# Fitting an antibody to a SUI1 domain-containing protein

How does an antibody grip a surface where opposite charges sit beside greasy side chains? This site on a SUI1 domain-containing protein from Monilinia combines lysine-rich loops with helices bearing both acidic and hydrophobic residues. All structures and outcomes here are model predictions rather than experimental measurements.

Target: MLPPIKMEQVENLKTVDPFADAGDVDLKSTNKIHIRSQQVSGPTKRDKEGNVKPRLVTTISGLPDRFDKKKILQFIKKKLACAGTIINDETWGEVIQLQGDLREEVQDFVSDRNGLELSRDLIVLH

Starting antibody Fv: VH: EVQLVESGGGLVQPGGSLRLSCAASGFTFSSYTMHWVRQAPGKGLEWVASIYVSSGETYYADSVKGRFTISADTSKNTAYLQMNSLRAEDTAVYYCARVDPDLPGAIDYWGQGTLVTVSS VL: DIQMTQSPSSLSASVGDRVTITCRASQSTIGIVAWYQQKPGKAPKLLIYSTSTLDSGVPSRFSGSRSGTDFTLTISSLQPEDFATYYCQQNDFGVYTFGQGTKVEIK

The predicted pose of the binder on its target:
């Protein structure tokens, strides 16, 4: 697990406990941040040529528990002018879901100094 | 077929008011954001305002804050731009524009524009 | 607000030339850029969204790319119908900003 990441003031996106040190390194070492694009159901949309246009979502899973996913969601929605929600996943717990294919934009936010400041080495784009 | 049809442009004196309308058809109006973008003669594009039709949330360029108001009427599938305290620098072609929430930040359809001239 | 500095402001090119237009964002964090083509007397037309994705019906000679805060529109082999003015645009916190435009003229 990478050391805790200090956060500049970005609408209180993080909660940091200075006494939360590692007792379980194996669990922390397996936590990657997964950014996926997935096709979802919905009313049919068509492109300018009349072809069926897929409806896509982007999911963000594996964010460390010290991050407030609701605040991160609200920040991303404002920053990218997109719709989104928190979903619950059997494996990942709370997952941020955004409307559209925003994988690159999310990777940039997660790794940016004005974002979450996490190493790109923690990010898996699917 | 998606259509955006602007109306309400014309000649107005400085300090005057106009209301622009954008009649939308061919899509579920409440599911989109509507925008006004203007272009002064011989100049580039300048974003003016936007409205998220479903929530009513609005955004404005600094150059028009306090003077212009964007609104939407879902019963008429129409967006409006109320322009008050008009200035010579507001002279432009005003385009109505649409953003698909599945393609955030990208204007996929534009109207043909309506000319607003602010002159003594 | 993020400013978009587009370059060059104009260029002259021949049919078949490779043309490159650059927009630089004033801040390091922009993930969404769109590109538009506008012909005289007409409304703009979307070419590229999300930095590199072609809109439906746009010819494959158009492409978009990114390096840091530099965003690039490339026309691999300029055609007669491509002589137009091109604009980049970004969205940040619901505020849209266009570049100043690049006029592509026949040489």
């Amino acid at each position: 697990m990478l050391p805790p990441i200090k956060m500049e003031q970005v609408e209180n996106l993080k909660t940091v406990d200075p006494f939360a040190d590692a007792g379980d390194v194996d669990l922390k070492s397996t936590n990657k941040i997964h950014i996926r694009s997935q096709q979802v159901s919905g009313p049919t949309k068509r492109d300018k040529e009349g072809n069926v246009k897929p409806r896509l979502v982007t999911t963000i899973s594996g964010l460390p528990d010290r991050f407030d996913k609701k605040k991160i969601l609200q920040f991303i929605k404002k920053k990218l002018a997109c719709a989104g929600t928190i979903i619950n996943d059997e494996t990942w717990g709370e997952v941020i879901q955004l409307q559209g294919d925003l994988r690159e934009e999310v990777q940039d936010f997660v790794s940016d100094r004005n974002g979450l400041e996490l190493s790109r080495d923690l990010i898996v784009l699917h | 077929e998606v259509q955006l049809v602007e109306s309400g442009g014309g000649l107005v004196q400085p300090g005057g008011s106009l209301r622009l309308s954008c009649a939308a058809s061919g899509f579920t109006f409440s599911s989109y954001t509507m925008h006004w973008v203007r272009q002064a003669p011989g100049k580039g594009l300048e974003w003016v305002a936007s409205i998220y039709v479903s929530s009513g949330e609005t955004y404005y360029a600094d150059s028009v804050k306090g003077r212009f108001t964007i609104s939407a009427d879902t019963s008429k599938n129409t967006a409006y731009l109320q322009m008050n305290s008009l200035r010579a620098e507001d002279t432009a072609v005003y385009y109505c524009a649409r953003v698909d929430p599945d393609l955030p930040g990208a204007i996929d359809y534009w109207g043909q524009g309506t000319l607003v001239t602010v002159s003594s | 607000d993020i400013q978009m500095t587009q370059s060059p402001s104009s260029l002259s090119a021949s049919v078949g030339d490779r043309v490159t237009i650059t927009c630089r964002a004033s801040q390091s964090t922009i993930g969404i850029v769109a590109w538009y083509q506008q012909k005289p007397g007409k409304a703009p037309k979307l070419l590229i969204y999300s930095t590199s994705t072609l809109d439906s019906g746009v010819p494959s000679r158009f492409s978009g790319s990114r390096s840091g805060t530099d965003f690039t529109l490339t026309i691999s082999s300029l055609q007669p119908e491509d002589f137009a003015t091109y604009y980049c645009q970004q969205n940040d916190f619901g505020v849209y900003t266009f570049g100043q435009g690049t006029k592509v003229e026949i040489k």

Numbering runs sequentially along each chain. H: and L: mark the antibody's heavy and light chains, and unprefixed residues belong to the target. Each mutant is made from and compared with the template, the best design so far.

## 1. What do H:Tyr32→Phe and L:Gly94→Asp do?

Result: Computed binding goes down sharply, and the template stays. H:Tyr32 in CDR-H1 only grazes Lys45, as L:Gly94 in CDR-L3 does Lys78. The mutant cannot be placed reliably, and these faint contacts do not explain why.

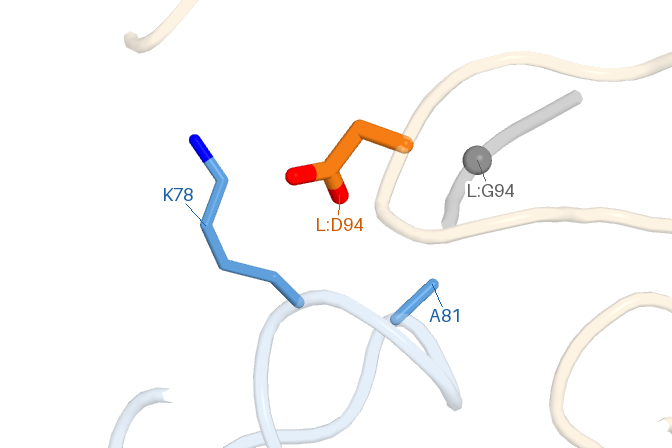
L:Gly94→Asp near Lys78 and Ala81, with the old side chain gray, the new one orange and target residues blue. These views use one predicted model apiece and draw its polar contacts as dashes; the description keeps to bonds found in a majority of the models.

## 2. How does L:Gly31→Thr fare?

Result: The modelled interaction gets stronger, making this the template. This CDR-L1 position trades a faint touch on Asp108 for one on Glu105. Contacts explain little, though replacing flexible glycine may steady the loop.

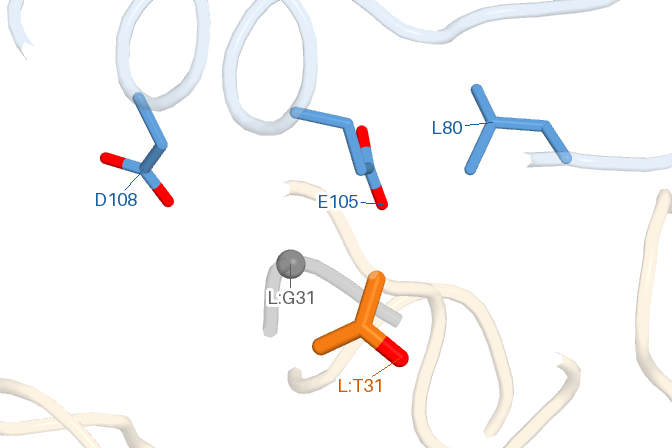
L:Gly31→Thr near Leu80, Glu105 and Asp108.

## 3. What about L:Ile32→Val with L:Asp92→Glu?

Result: The mutant underperforms in silico and is dropped. In CDR-L1, the shorter valine keeps Glu105 but loses Leu80, while CDR-L3's glutamate preserves the salt bridge to Lys79. L:Ile30 also loses Lys79 and Leu80, and H:Asp102 loses Arg55. Thinner hydrophobic packing is one plausible cause.

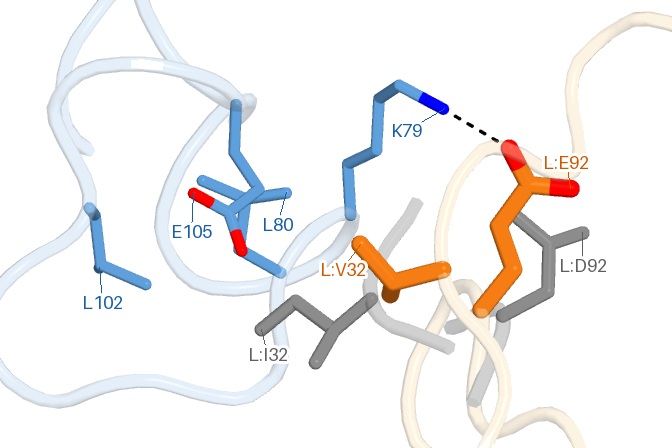
L:Ile32→Val and L:Asp92→Glu with Lys79, Leu80, Leu102 and Glu105.

## 4. What follows from L:Ser56→Phe and L:Gly94→Ser?

Result: A much weaker binder is expected, so neither edit stays. In CDR-L2, phenylalanine lies against Asp47, Glu49 and Asn51 but cannot make serine's hydrogen bond to Glu49. H:Asp108 loses its backbone hydrogen bond to Lys48, while L:Ser94 remains peripheral. An oily ring may suit this polar loop poorly.

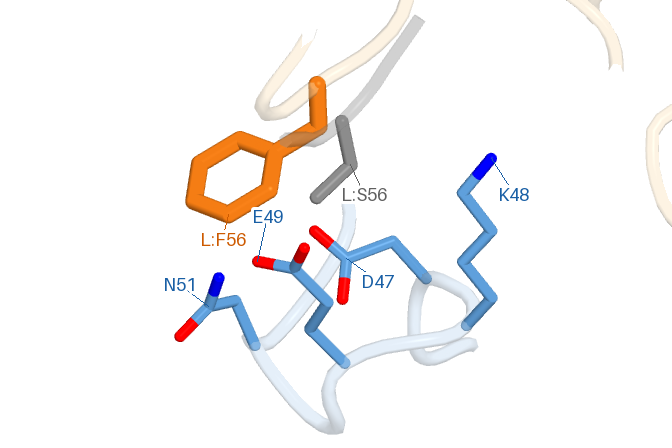
L:Ser56→Phe beside Asp47, Lys48, Glu49 and Asn51.

## 5. How do H:Asp100→Met, L:Thr29→Val and L:Asn91→Gln combine?

Result: They are expected to hurt badly and are discarded. In the template, CDR-H3's H:Asp100 forms salt bridges with Lys45 and Lys53, CDR-L3's L:Asn91 hydrogen-bonds to the Leu80 backbone, and CDR-L1's L:Thr29 has no stable partner. No trustworthy complex emerges. Lost charge pairing is a suspect, but is not isolated.

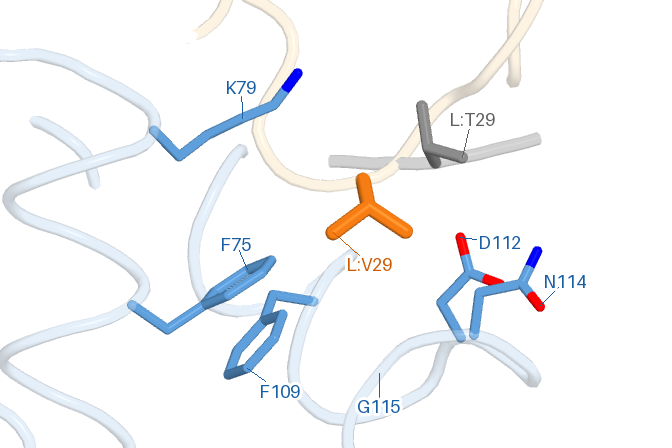
L:Thr29→Val near Phe75, Lys79, Phe109 and Asn114.

## 6. What happens with H:Asp100→Asn and H:Asp102→Phe?

Result: Computed binding plunges, leaving the template unchanged. Between them, these CDR-H3 aspartates pair with Lys45, Lys53 and Arg55, and H:Asp102 hydrogen-bonds to Gln99. The mutant's placement is uncertain, plausibly because neutral replacements cannot balance this basic patch.

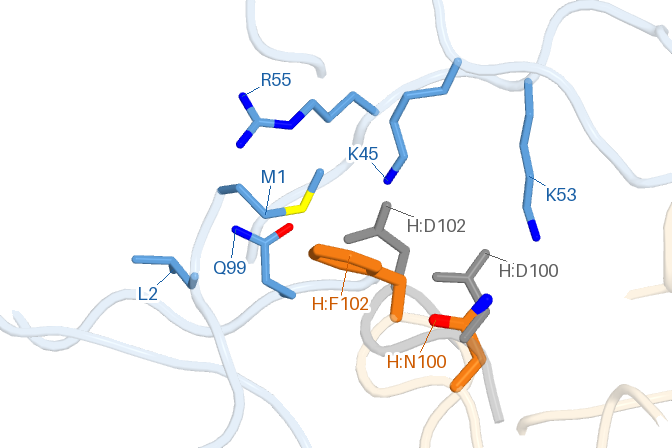
H:Asp100→Asn and H:Asp102→Phe with Lys45, Lys53, Arg55 and Gln99.

## 7. And L:Phe93→Pro with L:Gly94→Thr?

Result: This pair underperforms heavily in silico and is set aside. L:Phe93 in CDR-L3 rests against Phe75, Lys78 and Lys79, sharing a backbone hydrogen bond with Lys79. The mutant has no dependable binding mode. Proline lacks a backbone NH and threonine restricts a flexible position, so either could distort the loop.

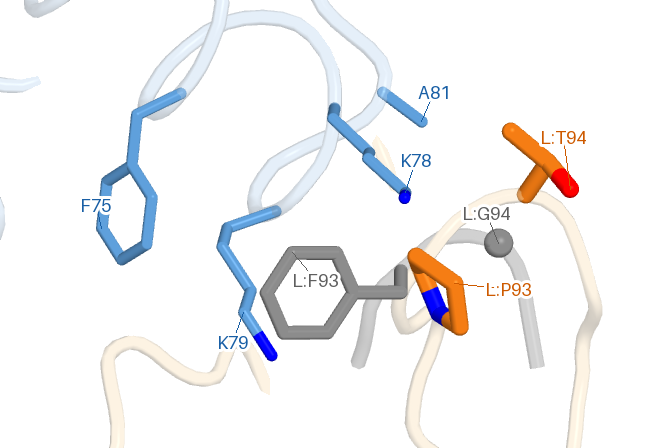
L:Phe93→Pro and L:Gly94→Thr near Phe75, Lys78, Lys79 and Ala81.

## 8. Where do H:Tyr109→Asp and L:Gly94→Leu lead?

Result: The modelled interaction gets much weaker, and the template stands. Aspartate in CDR-H3 still touches Lys48 but forms no salt bridge. Leucine presses against Ala81, while hydrogen bonds from H:Tyr52 to Ala81 and H:Asp108 to Lys48 vanish. Added bulk may displace neighbors, though neither edit is tested alone.

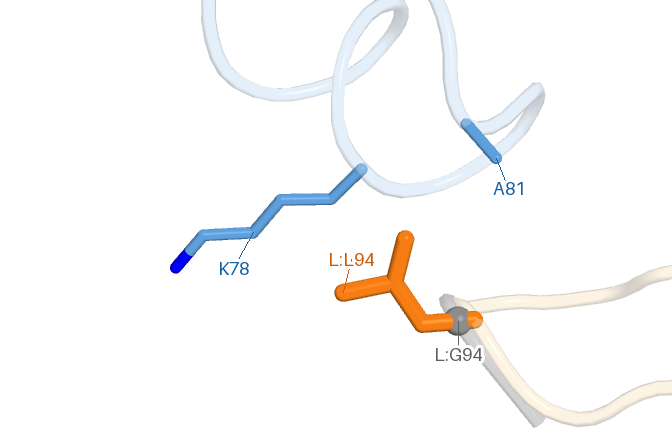
L:Gly94→Leu beside Lys78 and Ala81.

## 9. What do H:Ser54→Gly and L:Ile30→Leu bring?

Result: Computed binding goes up, and both edits enter the template. CDR-H2 position 54 has no lasting contact either way. In CDR-L1, leucine keeps Lys79, Leu80, Glu105 and Phe109, reaches Phe75 and Ile76, and adds a backbone hydrogen bond to Lys79. Its branching may fit these helices better, though the glycine could contribute.

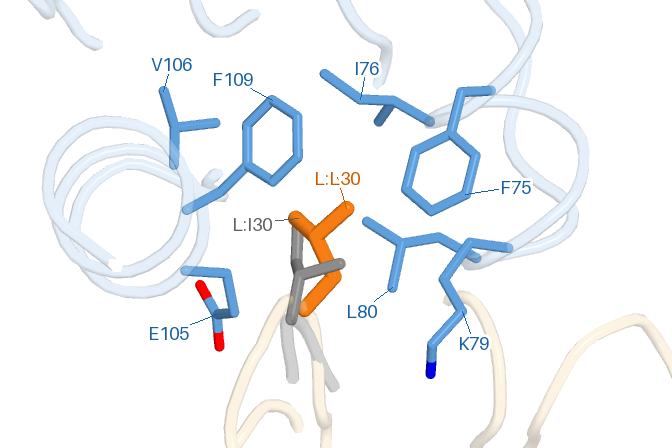
L:Ile30→Leu among Phe75, Ile76, Lys79, Leu80 and Phe109.

## 10. What does L:Leu30→Arg change?

Result: It is expected to hurt greatly, so leucine stays. Arginine holds none of leucine's contacts, and new CDR-L3 backbone hydrogen bonds to Lys78 do not compensate. A long, charged side chain probably fits poorly in this hydrophobic patch.

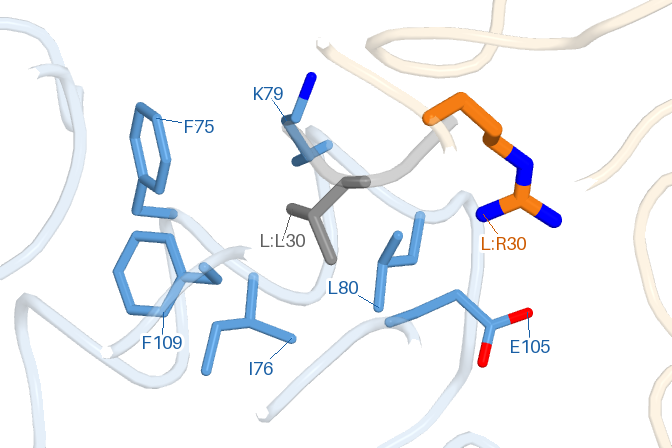
L:Leu30→Arg near Phe75, Ile76, Leu80 and Phe109.

## 11. How does L:Ile32→Ala compare?

Result: The mutant is expected to be a weaker binder and is not kept. Like valine earlier, alanine retains Glu105 but loses Leu80. This lone edit suggests that isoleucine's reach matters.

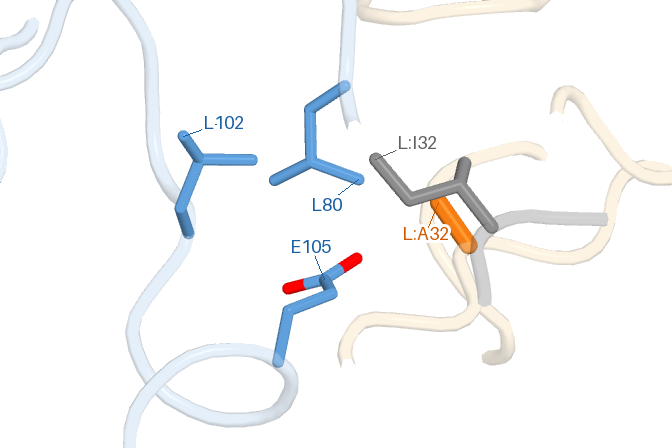
L:Ile32→Ala with Leu80, Leu102 and Glu105.

## 12. What comes of H:Leu103→Glu and L:Thr31→Gln?

Result: The pair outperforms in silico and becomes the template. In CDR-H3, glutamate turns a glancing contact with Lys53 into a salt bridge. Glutamine only brushes Glu105, but nearby L:Ser28 and L:Thr29 now engage Asn114. Either region could supply the gain.

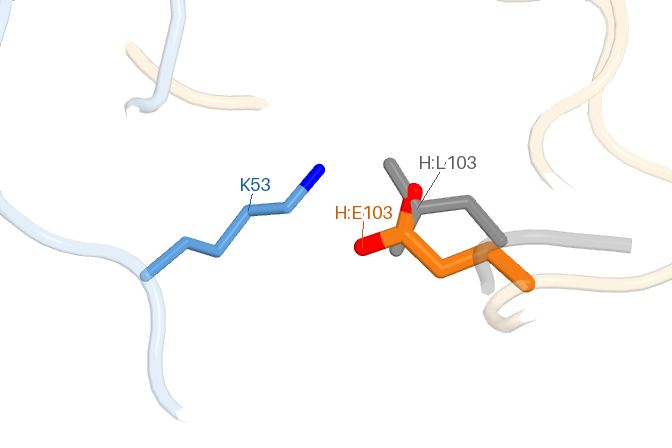
H:Leu103→Glu beside Lys53.

## 13. What about H:Asp102→Ser with L:Leu30→Ile?

Result: Computed binding drops steeply, and both edits are rejected. Serine hydrogen-bonds to Lys45 but cannot replace the salt bridges to Lys45 and Arg55. Isoleucine loses Phe75 and Ile76. The antibody shifts, and H:Asp100 loses its bridge to Lys53. Both edits plausibly contribute.

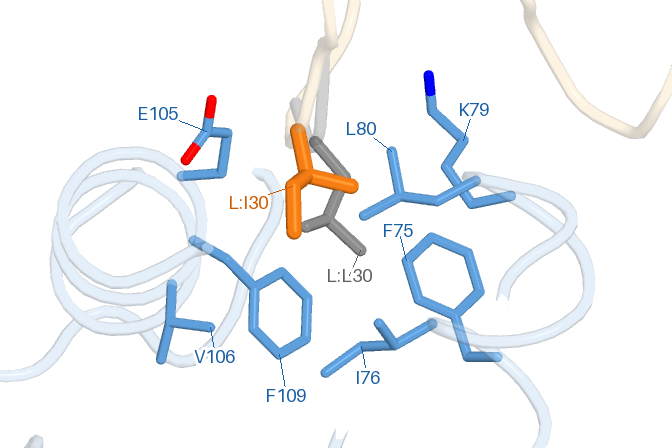
L:Leu30→Ile among Phe75, Ile76, Leu80 and Phe109.

## 14. How do H:Tyr52→Lys, H:Glu103→Ala and L:Phe93→Ile fare?

Result: A stronger binder is expected, and all three join the template. Lysine in CDR-H2 keeps the hydrogen bond to Ala81's backbone. Alanine gives up the Lys53 salt bridge, which therefore seems dispensable. Isoleucine retains Lys78 and Lys79 but leaves Phe75, which L:Thr29 picks up. H:Pro104 gains Leu102, while L:Leu30 loses Glu105 and its Lys79 hydrogen bond. These trades reveal no single cause.

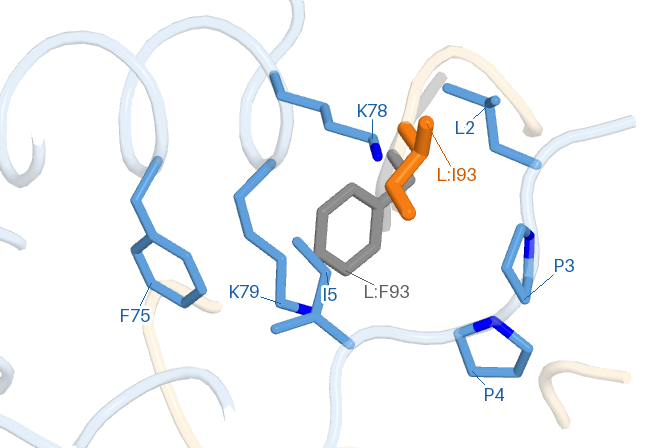
L:Phe93→Ile near Phe75, Lys78 and Lys79.

## 15. What does H:Asp102→Phe do alone?

Result: The modelled interaction gets far weaker, so aspartate remains. The ring lies against Arg55 and Gln99, but the salt bridges to Lys45 and Arg55 and the hydrogen bond to Gln99 disappear. Packing apparently cannot substitute for charge here.

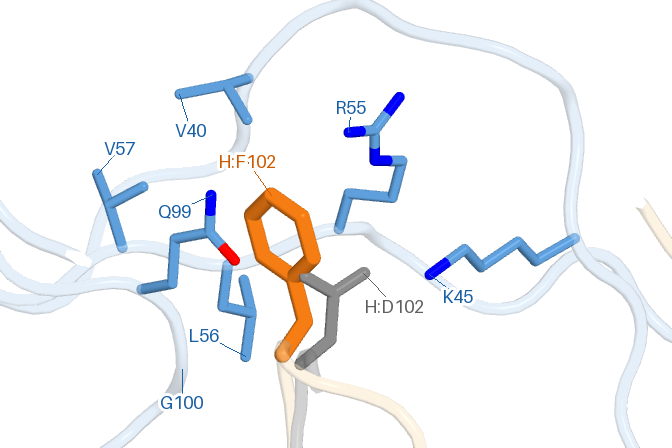
H:Asp102→Phe with Lys45, Arg55 and Gln99.

## 16. What happens with H:Asp102→Ser, L:Ser50→Tyr and L:Ser56→Asn?

Result: The mutant underperforms severely in silico, and the template holds. The edits remove the acid facing Lys45 and Arg55 and replace CDR-L2 serines that hydrogen-bond to Glu105 and Glu49. With no reliable structure, blame is uncertain, although the loss fits the other H:Asp102 replacements.

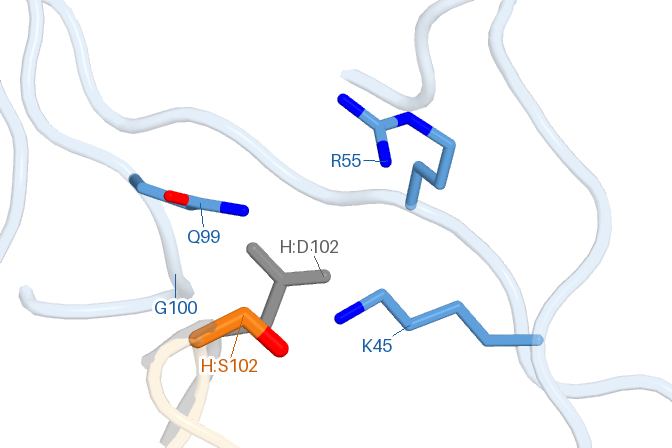
H:Asp102→Ser near Lys45, Arg55 and Gln99.

## 17. And L:Ser50→Tyr with L:Asp92→Asn?

Result: Computed binding falls a long way, so neither is retained. Tyrosine swaps the Glu105 hydrogen bond for contact with Asp101 and Leu102. Asparagine reduces the Lys79 salt bridge to a hydrogen bond. H:Asp108 and H:Tyr109 also let go of Lys48, suggesting a wider disturbance.

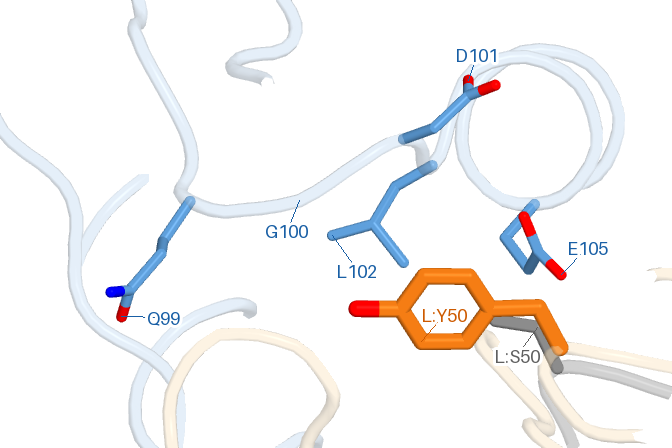
L:Ser50→Tyr beside Asp101, Leu102 and Glu105.

## What does this target want from a binder?

The best design is mutant 14, which has a confidently modelled interface and is predicted to bind far more strongly than the start. Its net edits are H:Tyr52→Lys, H:Ser54→Gly, H:Leu103→Ala, L:Ile30→Leu, L:Gly31→Gln and L:Phe93→Ile.

Final sequence: VH: EVQLVESGGGLVQPGGSLRLSCAASGFTFSSYTMHWVRQAPGKGLEWVASIKVGSGETYYADSVKGRFTISADTSKNTAYLQMNSLRAEDTAVYYCARVDPDAPGAIDYWGQGTLVTVSS VL: DIQMTQSPSSLSASVGDRVTITCRASQSTLQIVAWYQQKPGKAPKLLIYSTSTLDSGVPSRFSGSRSGTDFTLTISSLQPEDFATYYCQQNDIGVYTFGQGTKVEIK

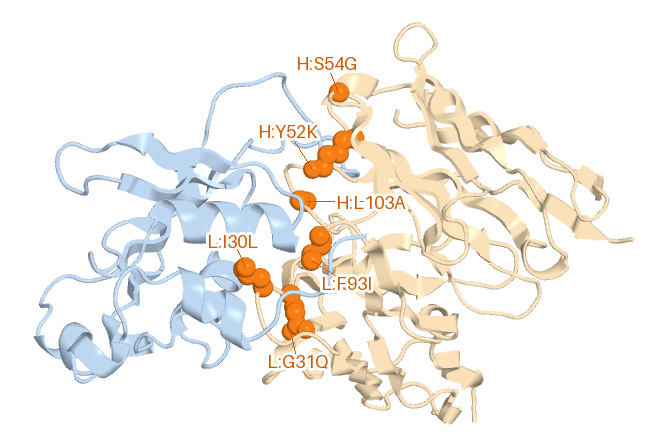
The whole final complex, with the target pale blue, the antibody pale orange and side chains that differ from the start as orange spheres.

The predictions favor acids facing the target's basic residues. The evidence is clearest for H:Asp102 against Lys45 and Arg55, and less direct for H:Asp100 against Lys45 and Lys53 and L:Asp92 against Lys79. L:Asp55 also pairs with Lys48, and framework L:Arg66 with Asp108, though neither is varied.

On the helices, the predictions favor sizeable aliphatic side chains: L:Leu30 against Phe75, Ile76, Leu80 and Phe109, and L:Ile32 reaching Leu80. Small hydrogen-bonding serines at L:50 and L:56 appear to suit Glu105 and Glu49.

They argue against neutralizing H:Asp102, putting arginine at L:30 or shortening L:Ile32. Replacing L:Gly94 or either serine also looks risky, although those edits always come with others.